The starting design was a helical minibinder of 76 residues, set against the ribonuclease VapC from Microbacterium. Its first two helices faced a patch of the target made up of a short strand and the helices and loops around it.

Target sequence: MIYLDTSAAAKALIDEDGSDPVRRLFADGTAFISSKLLAVELHAVADRRMISADAAQELLDRVALVALNDGILDEAVSMHSGLRTLDALHLATAVRLKDVVTGILTFDTELADAAARQDIRAVVA

Starting binder sequence: SLPPVSAREILRVVQAFAGRHADEGPEFGRFVRRVLAELVTSEDQERARAIVELLRRGAAGELSGEEARREIERLL

The binder's second helix supplied most of the interface. Its R30 and R33 met the target around D61, its A37 lay against the target's strand at L65 and V66, and its L36 and V40 touched target M1 and L97, respectively. Just past that helix, binder T41 rested on target V66, while L11 reached from the first helix to target M1 and V100. All structures and binding changes described here were computed by a model that judged predicted interfaces, and none was measured.

## Mutant 1: I51->V

Binder I51 sat in the third helix and had no lasting contact with the target. Shortening it to valine left the ranking about where it was. Valine made no steady contact either, so the lost methyl group probably mattered little to the interface. The starting design remained the current lead.

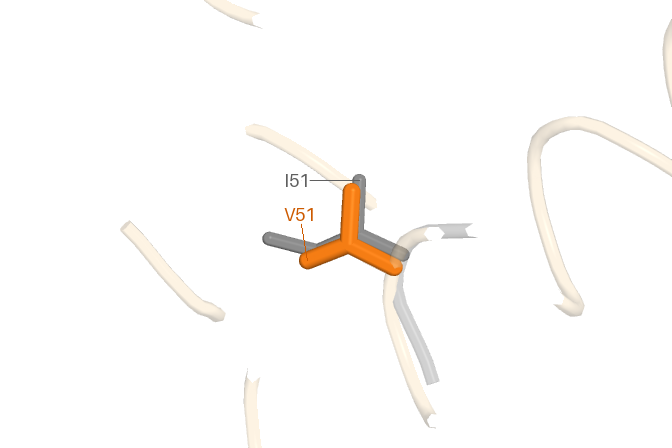
The binder's I51->V substitution, with the old side chain in gray and the new in orange; target residues, blue in these close-ups, are here too distant to be drawn. Here and below, any dashes link polar atoms that lie close in one sampled model; the text follows the consensus of the predictions, so the two can differ.

## Mutant 2: T41->Q

In the loop after the second helix, binder T41 leaned on target V66. With glutamine in its place, the mutant ranked worse and was set aside. Q41 kept that contact, reached target A67 and hydrogen-bonded to its backbone, while binder A7 gained contact with target D99. These additions did not explain the decline, although a long polar side chain may have paid a price for shedding water beside a nonpolar surface.

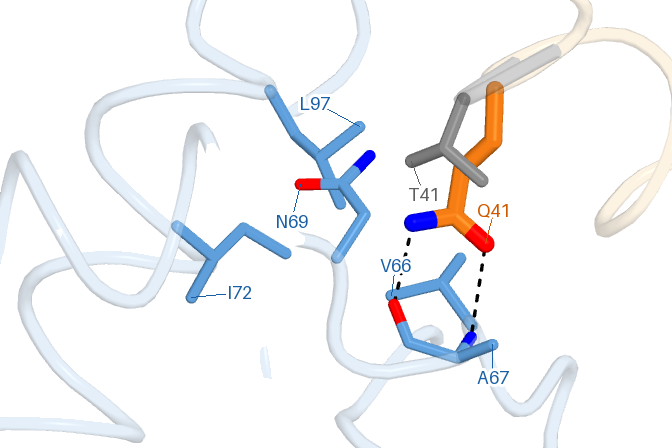
Binder T41->Q beside target V66, A67, N69, I72 and L97.

## Mutant 3: L11->R

Binder L11, in the first helix, nestled against the hydrophobic target residues M1 and V100. Predicted affinity was far lower with arginine there, and the model could no longer place the binder with confidence. A charged group was probably a poor partner for these greasy side chains. The current lead kept its leucine.

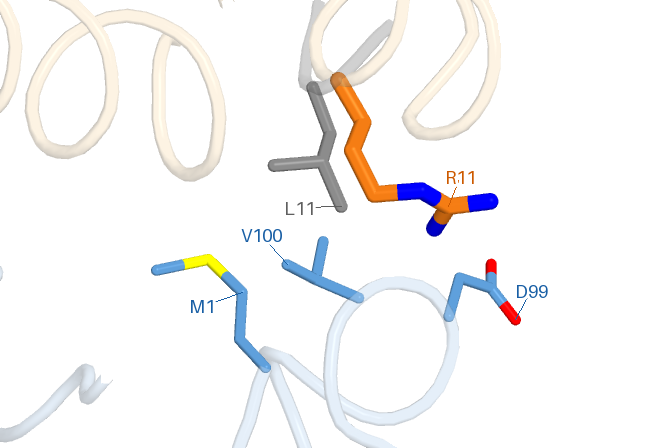
Binder L11->R with target M1, D99 and V100.

## Mutant 4: A37->K

This substitution put lysine where the methyl group of binder A37 had met target L65 and V66. The mutant ranked far worse and was dropped. No reliable bound arrangement emerged, so its contacts could not be read. The likely difficulty was space, since a helix lying close against a strand leaves little room for a long side chain.

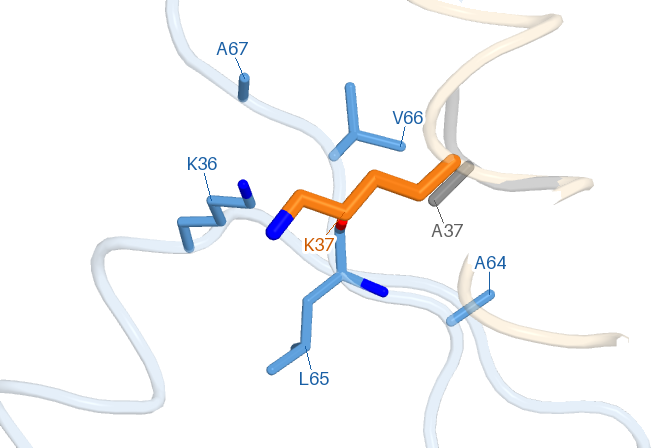
Binder A37->K, laid onto the earlier design's pose, with target K36 and A64 through A67.

## Mutant 5: T41->Y

Binder T41, the loop residue touching target V66, was next exchanged for tyrosine. The result was a far lower predicted affinity, and threonine stayed. The binder's position on the target became uncertain, perhaps because the rigid ring and its hydroxyl could not be accommodated where the small threonine had been.

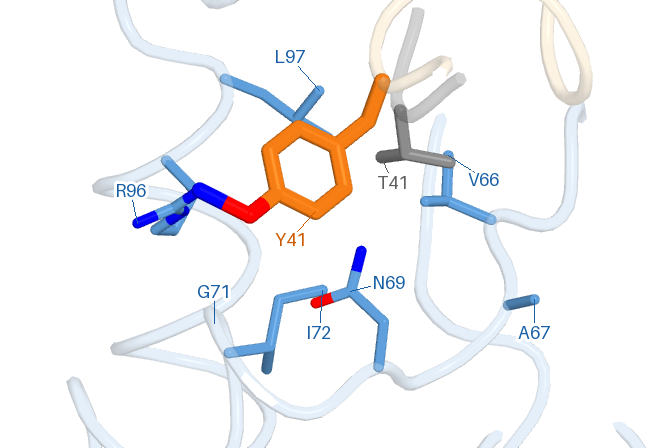
Binder T41->Y among target residues including V66, I72, R96 and L97.

## Mutant 6: A7->Q

Binder A7, early in the first helix, only grazed target D99 and V100. The glutamine mutant ranked better and became the current lead. Q7 formed hydrogen bonds to the backbone of target R96 and D99 and lay against L97 and D99. Its extra length apparently bridged a gap that alanine could not, bringing a neutral amide to backbone groups where a target helix gave way to a loop.

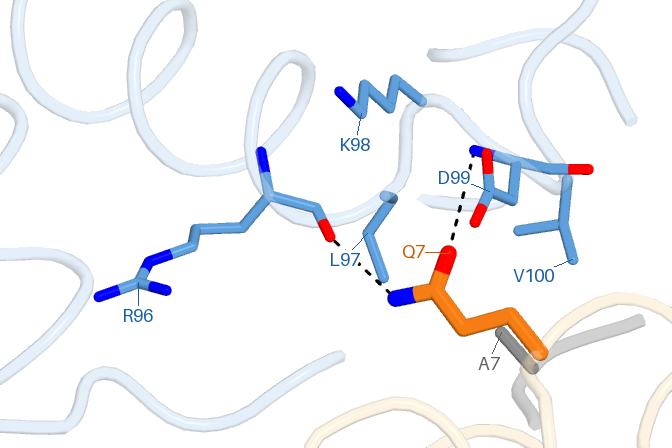
Binder A7->Q next to the target segment from R96 to V100.

## Mutant 7: Q7->E

The newly installed binder Q7, bonded to the backbone of target R96 and D99, was changed to the similarly shaped glutamate. This mutant ranked far worse than the current lead, so Q7 was retained. The model found no convincing placement for the binder. Glutamate lacks the amide group that can donate hydrogen bonds to backbone carbonyls, and its negative charge may also have been repelled by target D99.

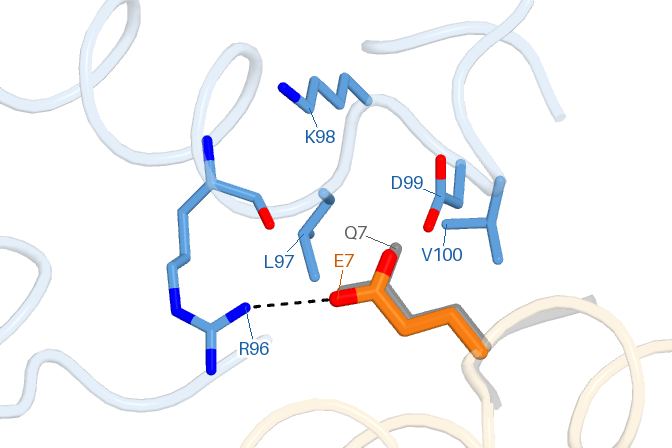
Binder Q7->E with target R96, L97, K98, D99 and V100.

## Mutant 8: R33->E

From the second helix, binder R33 hydrogen-bonded to the backbone of target D61 and stretched along R62, V63 and A64. Reversing its charge sent predicted affinity far lower, and the substitution was discarded. The modelled complex was too uncertain to interpret. Glutamate presumably could supply neither arginine's reach nor its hydrogen-bond donors, and it would have put a negative charge near the acidic target D61.

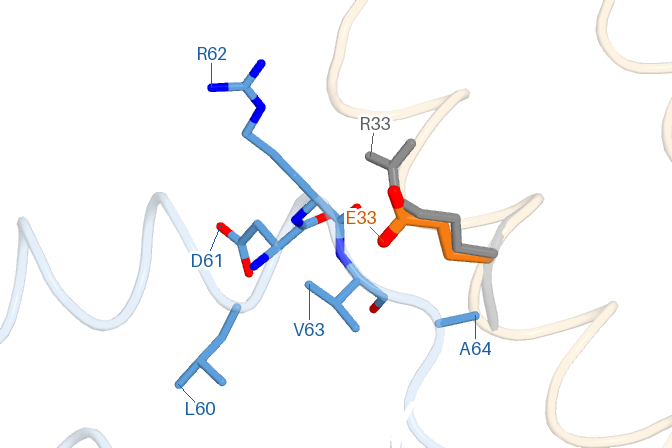
Binder R33->E, overlaid on the earlier design's pose, with target L60 through A64.

## Mutant 9: T41->L

Binder T41 still touched only target V66 when leucine was tried in its place. Predicted affinity was higher, and L41 joined Q7 in the current lead. The leucine contacted target V66, I72, R96 and L97, and neighboring binder V40 now reached target V100 as well. Taken with the glutamine and tyrosine mutants, this suggested a mostly hydrophobic hollow of limited size, which leucine could fill without bringing in a polar tip or a bulky ring.

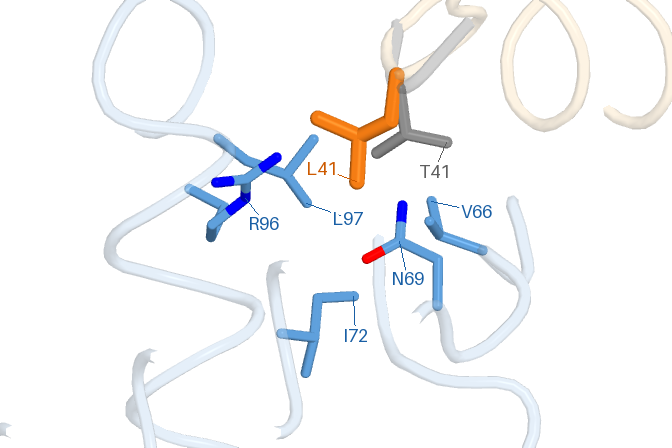
Binder T41->L with target V66, N69, I72, R96 and L97.

## Mutant 10: R30->K

Binder R30, in the second helix, rested against target D61. Lysine, which preserved the positive charge, ranked better. K30 kept the contact and added a salt bridge to D61, probably because its shorter side chain placed the charge at a more suitable distance from the carboxylate. The current lead now carried Q7, K30 and L41.

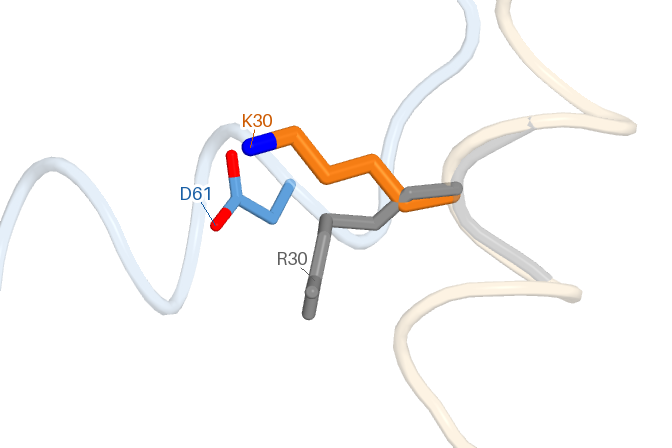
Binder R30->K beside target D61.

## Mutant 11: R8->Y

In the current lead, R8 on the binder's first helix touched target D99. Replacing it with tyrosine lowered predicted affinity, so arginine was kept. Y8 had no consistent contact with the target. A flexible, positive side chain probably suited the neighboring aspartate better than a neutral ring did, even though R8 had shown no salt bridge.

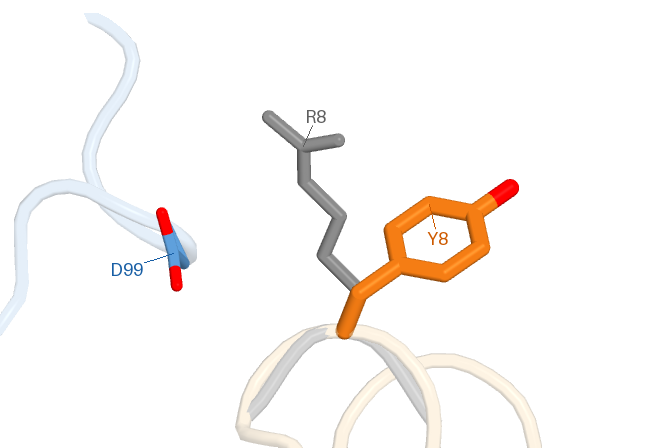
Binder R8->Y beside target D99.

## Mutant 12: A37->M

Binder A37, by now in contact with target A64, L65 and V66, was changed to methionine. The mutant ranked far worse and was not carried forward. As with lysine, the binder could not be positioned with any certainty. Because a charged and a nonpolar side chain had fared alike, size was the likelier cause, and alanine's value seemed to lie in letting the helix approach the strand closely.

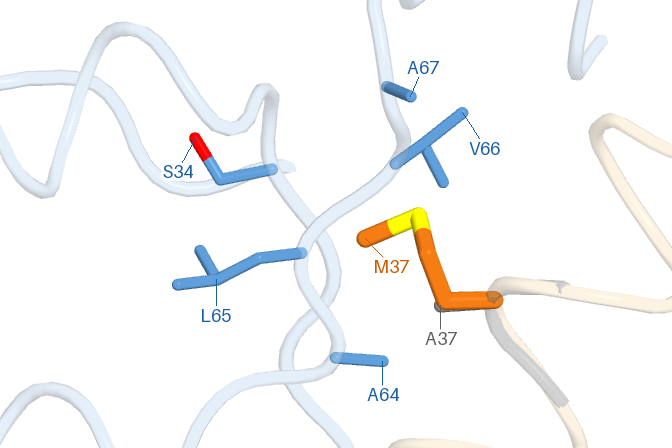
Binder A37->M, laid onto the earlier design's pose, with target S34 and A64 through A67.

## Mutant 13: L36->F

Binder L36 pointed from the second helix toward target M1. Phenylalanine left predicted affinity essentially unchanged, and the current lead kept leucine. The ring touched target M1, I33 and V100, but binder V40 lost its own contact with V100. The gain and the loss may have cancelled, with the larger side chain merely redistributing the packing.

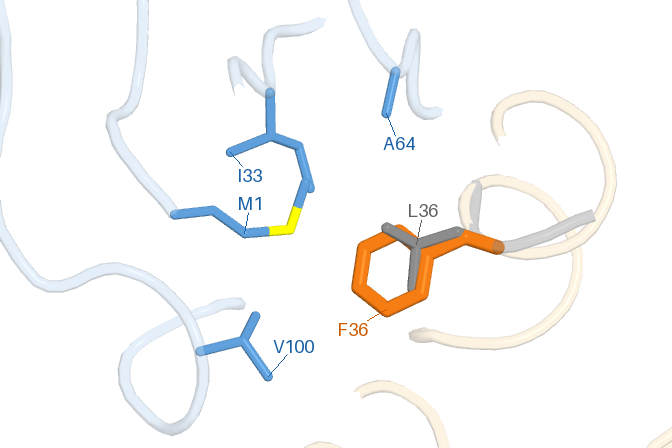
Binder L36->F with target M1, I33, A64 and V100.

## Mutant 14: D23->G

Binder D23 lay in the loop between the first two helices, without a steady partner on the target. The glycine mutant ranked about the same and was not adopted. G23 did not engage the target either, and removing a charge and loosening this loop appeared to have little bearing on the interface.

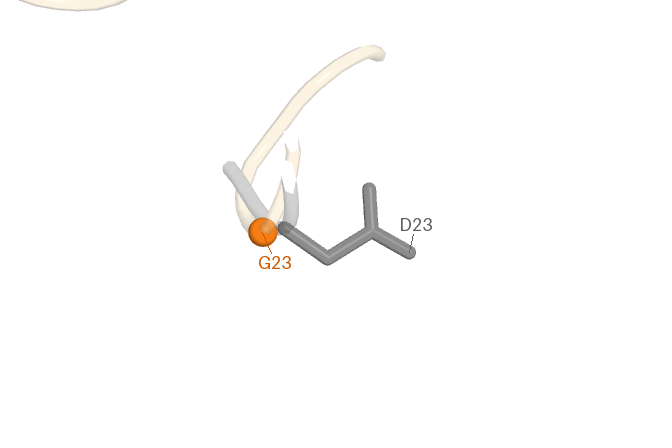
Binder D23->G, with no target residue near enough to be drawn.

## Mutant 15: S64->T

Binder S64, in a later loop, made no regular contact with the target. With threonine there, predicted affinity stayed about level and the current lead was unchanged. T64 likewise found no partner, so its added methyl group presumably had nothing on the target to act on.

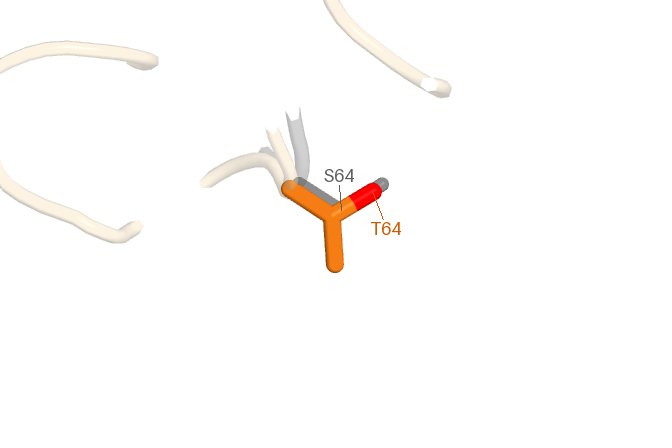
Binder S64->T, with no target residue within drawing distance.

## Mutant 16: E38->R

Binder E38 belonged to the second helix but, unlike its neighbor A37, had no stable contact with the target. A switch to arginine made no appreciable difference to the ranking, and glutamate stayed. R38 gained no steady contact. Successive residues in a helix point about 100 degrees apart, which probably explained why a charge reversal was tolerated next to so sensitive a position.

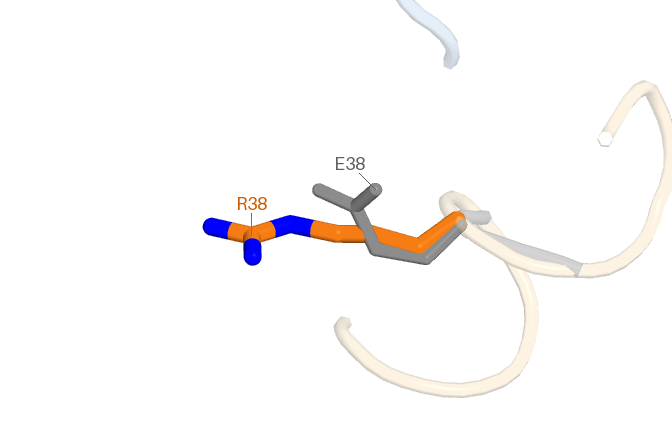
Binder E38->R, with no target residue close enough to appear.

## Mutant 17: L11->R

Arginine was tried again at binder L11, which still sat against target M1 and V100, this time in the presence of Q7, K30 and L41. Once more predicted affinity was far lower, and leucine was retained. The binder shifted on the target: R11 hydrogen-bonded to the backbone of target D99, while binder K30 bonded to the backbone of target D61 and touched V63 and A64. Meanwhile, binder Q7 lost its hydrogen bonds to target R96 and D99 and its contact with L97. The new interactions apparently could not make up for losing both the leucine's hydrophobic packing and the glutamine's hold.

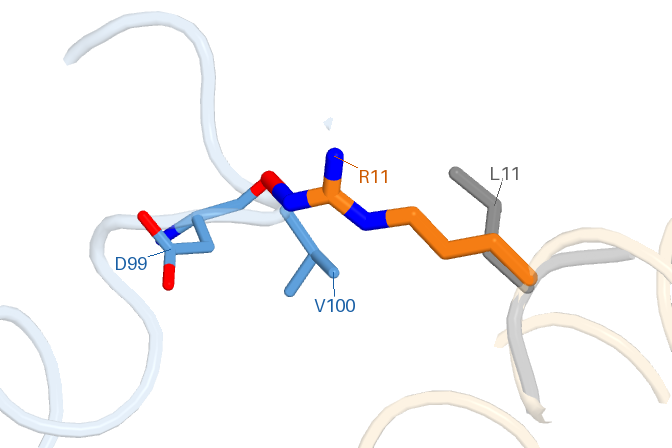
Binder L11->R, with the old binder laid onto the new pose, beside target D99 and V100.

## The resulting design and the target's preferences

The best design overall was mutant 10, which combined A7->Q, T41->L and R30->K. It ranked far better than the starting design, and its interface was predicted with confidence.

Final binder sequence: SLPPVSQREILRVVQAFAGRHADEGPEFGKFVRRVLAELVLSEDQERARAIVELLRRGAAGELSGEEARREIERLL

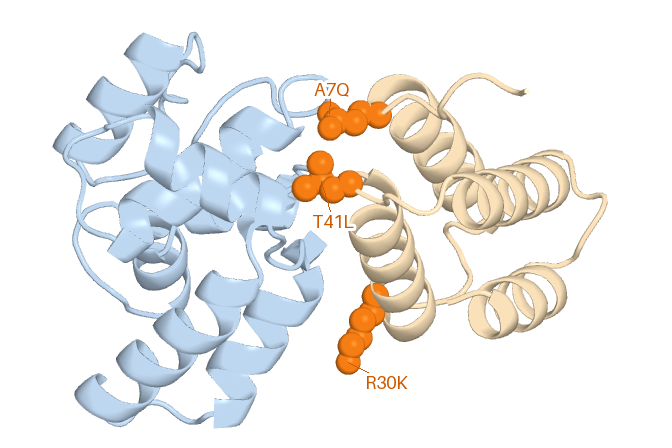
The whole final complex, with the target in pale blue, the binder in pale orange and the side chains that differ from the start as orange spheres.

Against this face of VapC, the predictions favored a closely fitted hydrophobic center. Binder L11 covered target M1 and V100, supported by binder L36 on M1 and binder V40 on L97 and V100; phenylalanine served about as well as leucine at position 36. Binder position 37 did best with the small alanine against the target's strand, and position 41 with a medium-sized aliphatic side chain, leucine, among target V66, I72, R96 and L97.

Around that center, the predictions favored hydrogen-bond donors and positive charges near the target's two contacted aspartates. On one side, binder Q7 bonded to the backbone of target R96 and D99, with binder R8 alongside. On the other, binder K30 paired with the side chain of target D61 while binder R33 held its backbone.

The choices to avoid in the binder, judged by predicted affinity, were glutamate at 7 or 33, arginine at 11, long side chains at 37, glutamine or tyrosine at 41, and tyrosine at 8. The substitutions tried away from the interface, at 23, 38, 51 and 64, made little difference. Extra contacts alone did not ensure a better ranking: the predictions favored those that matched the local chemistry and left the existing interactions in place.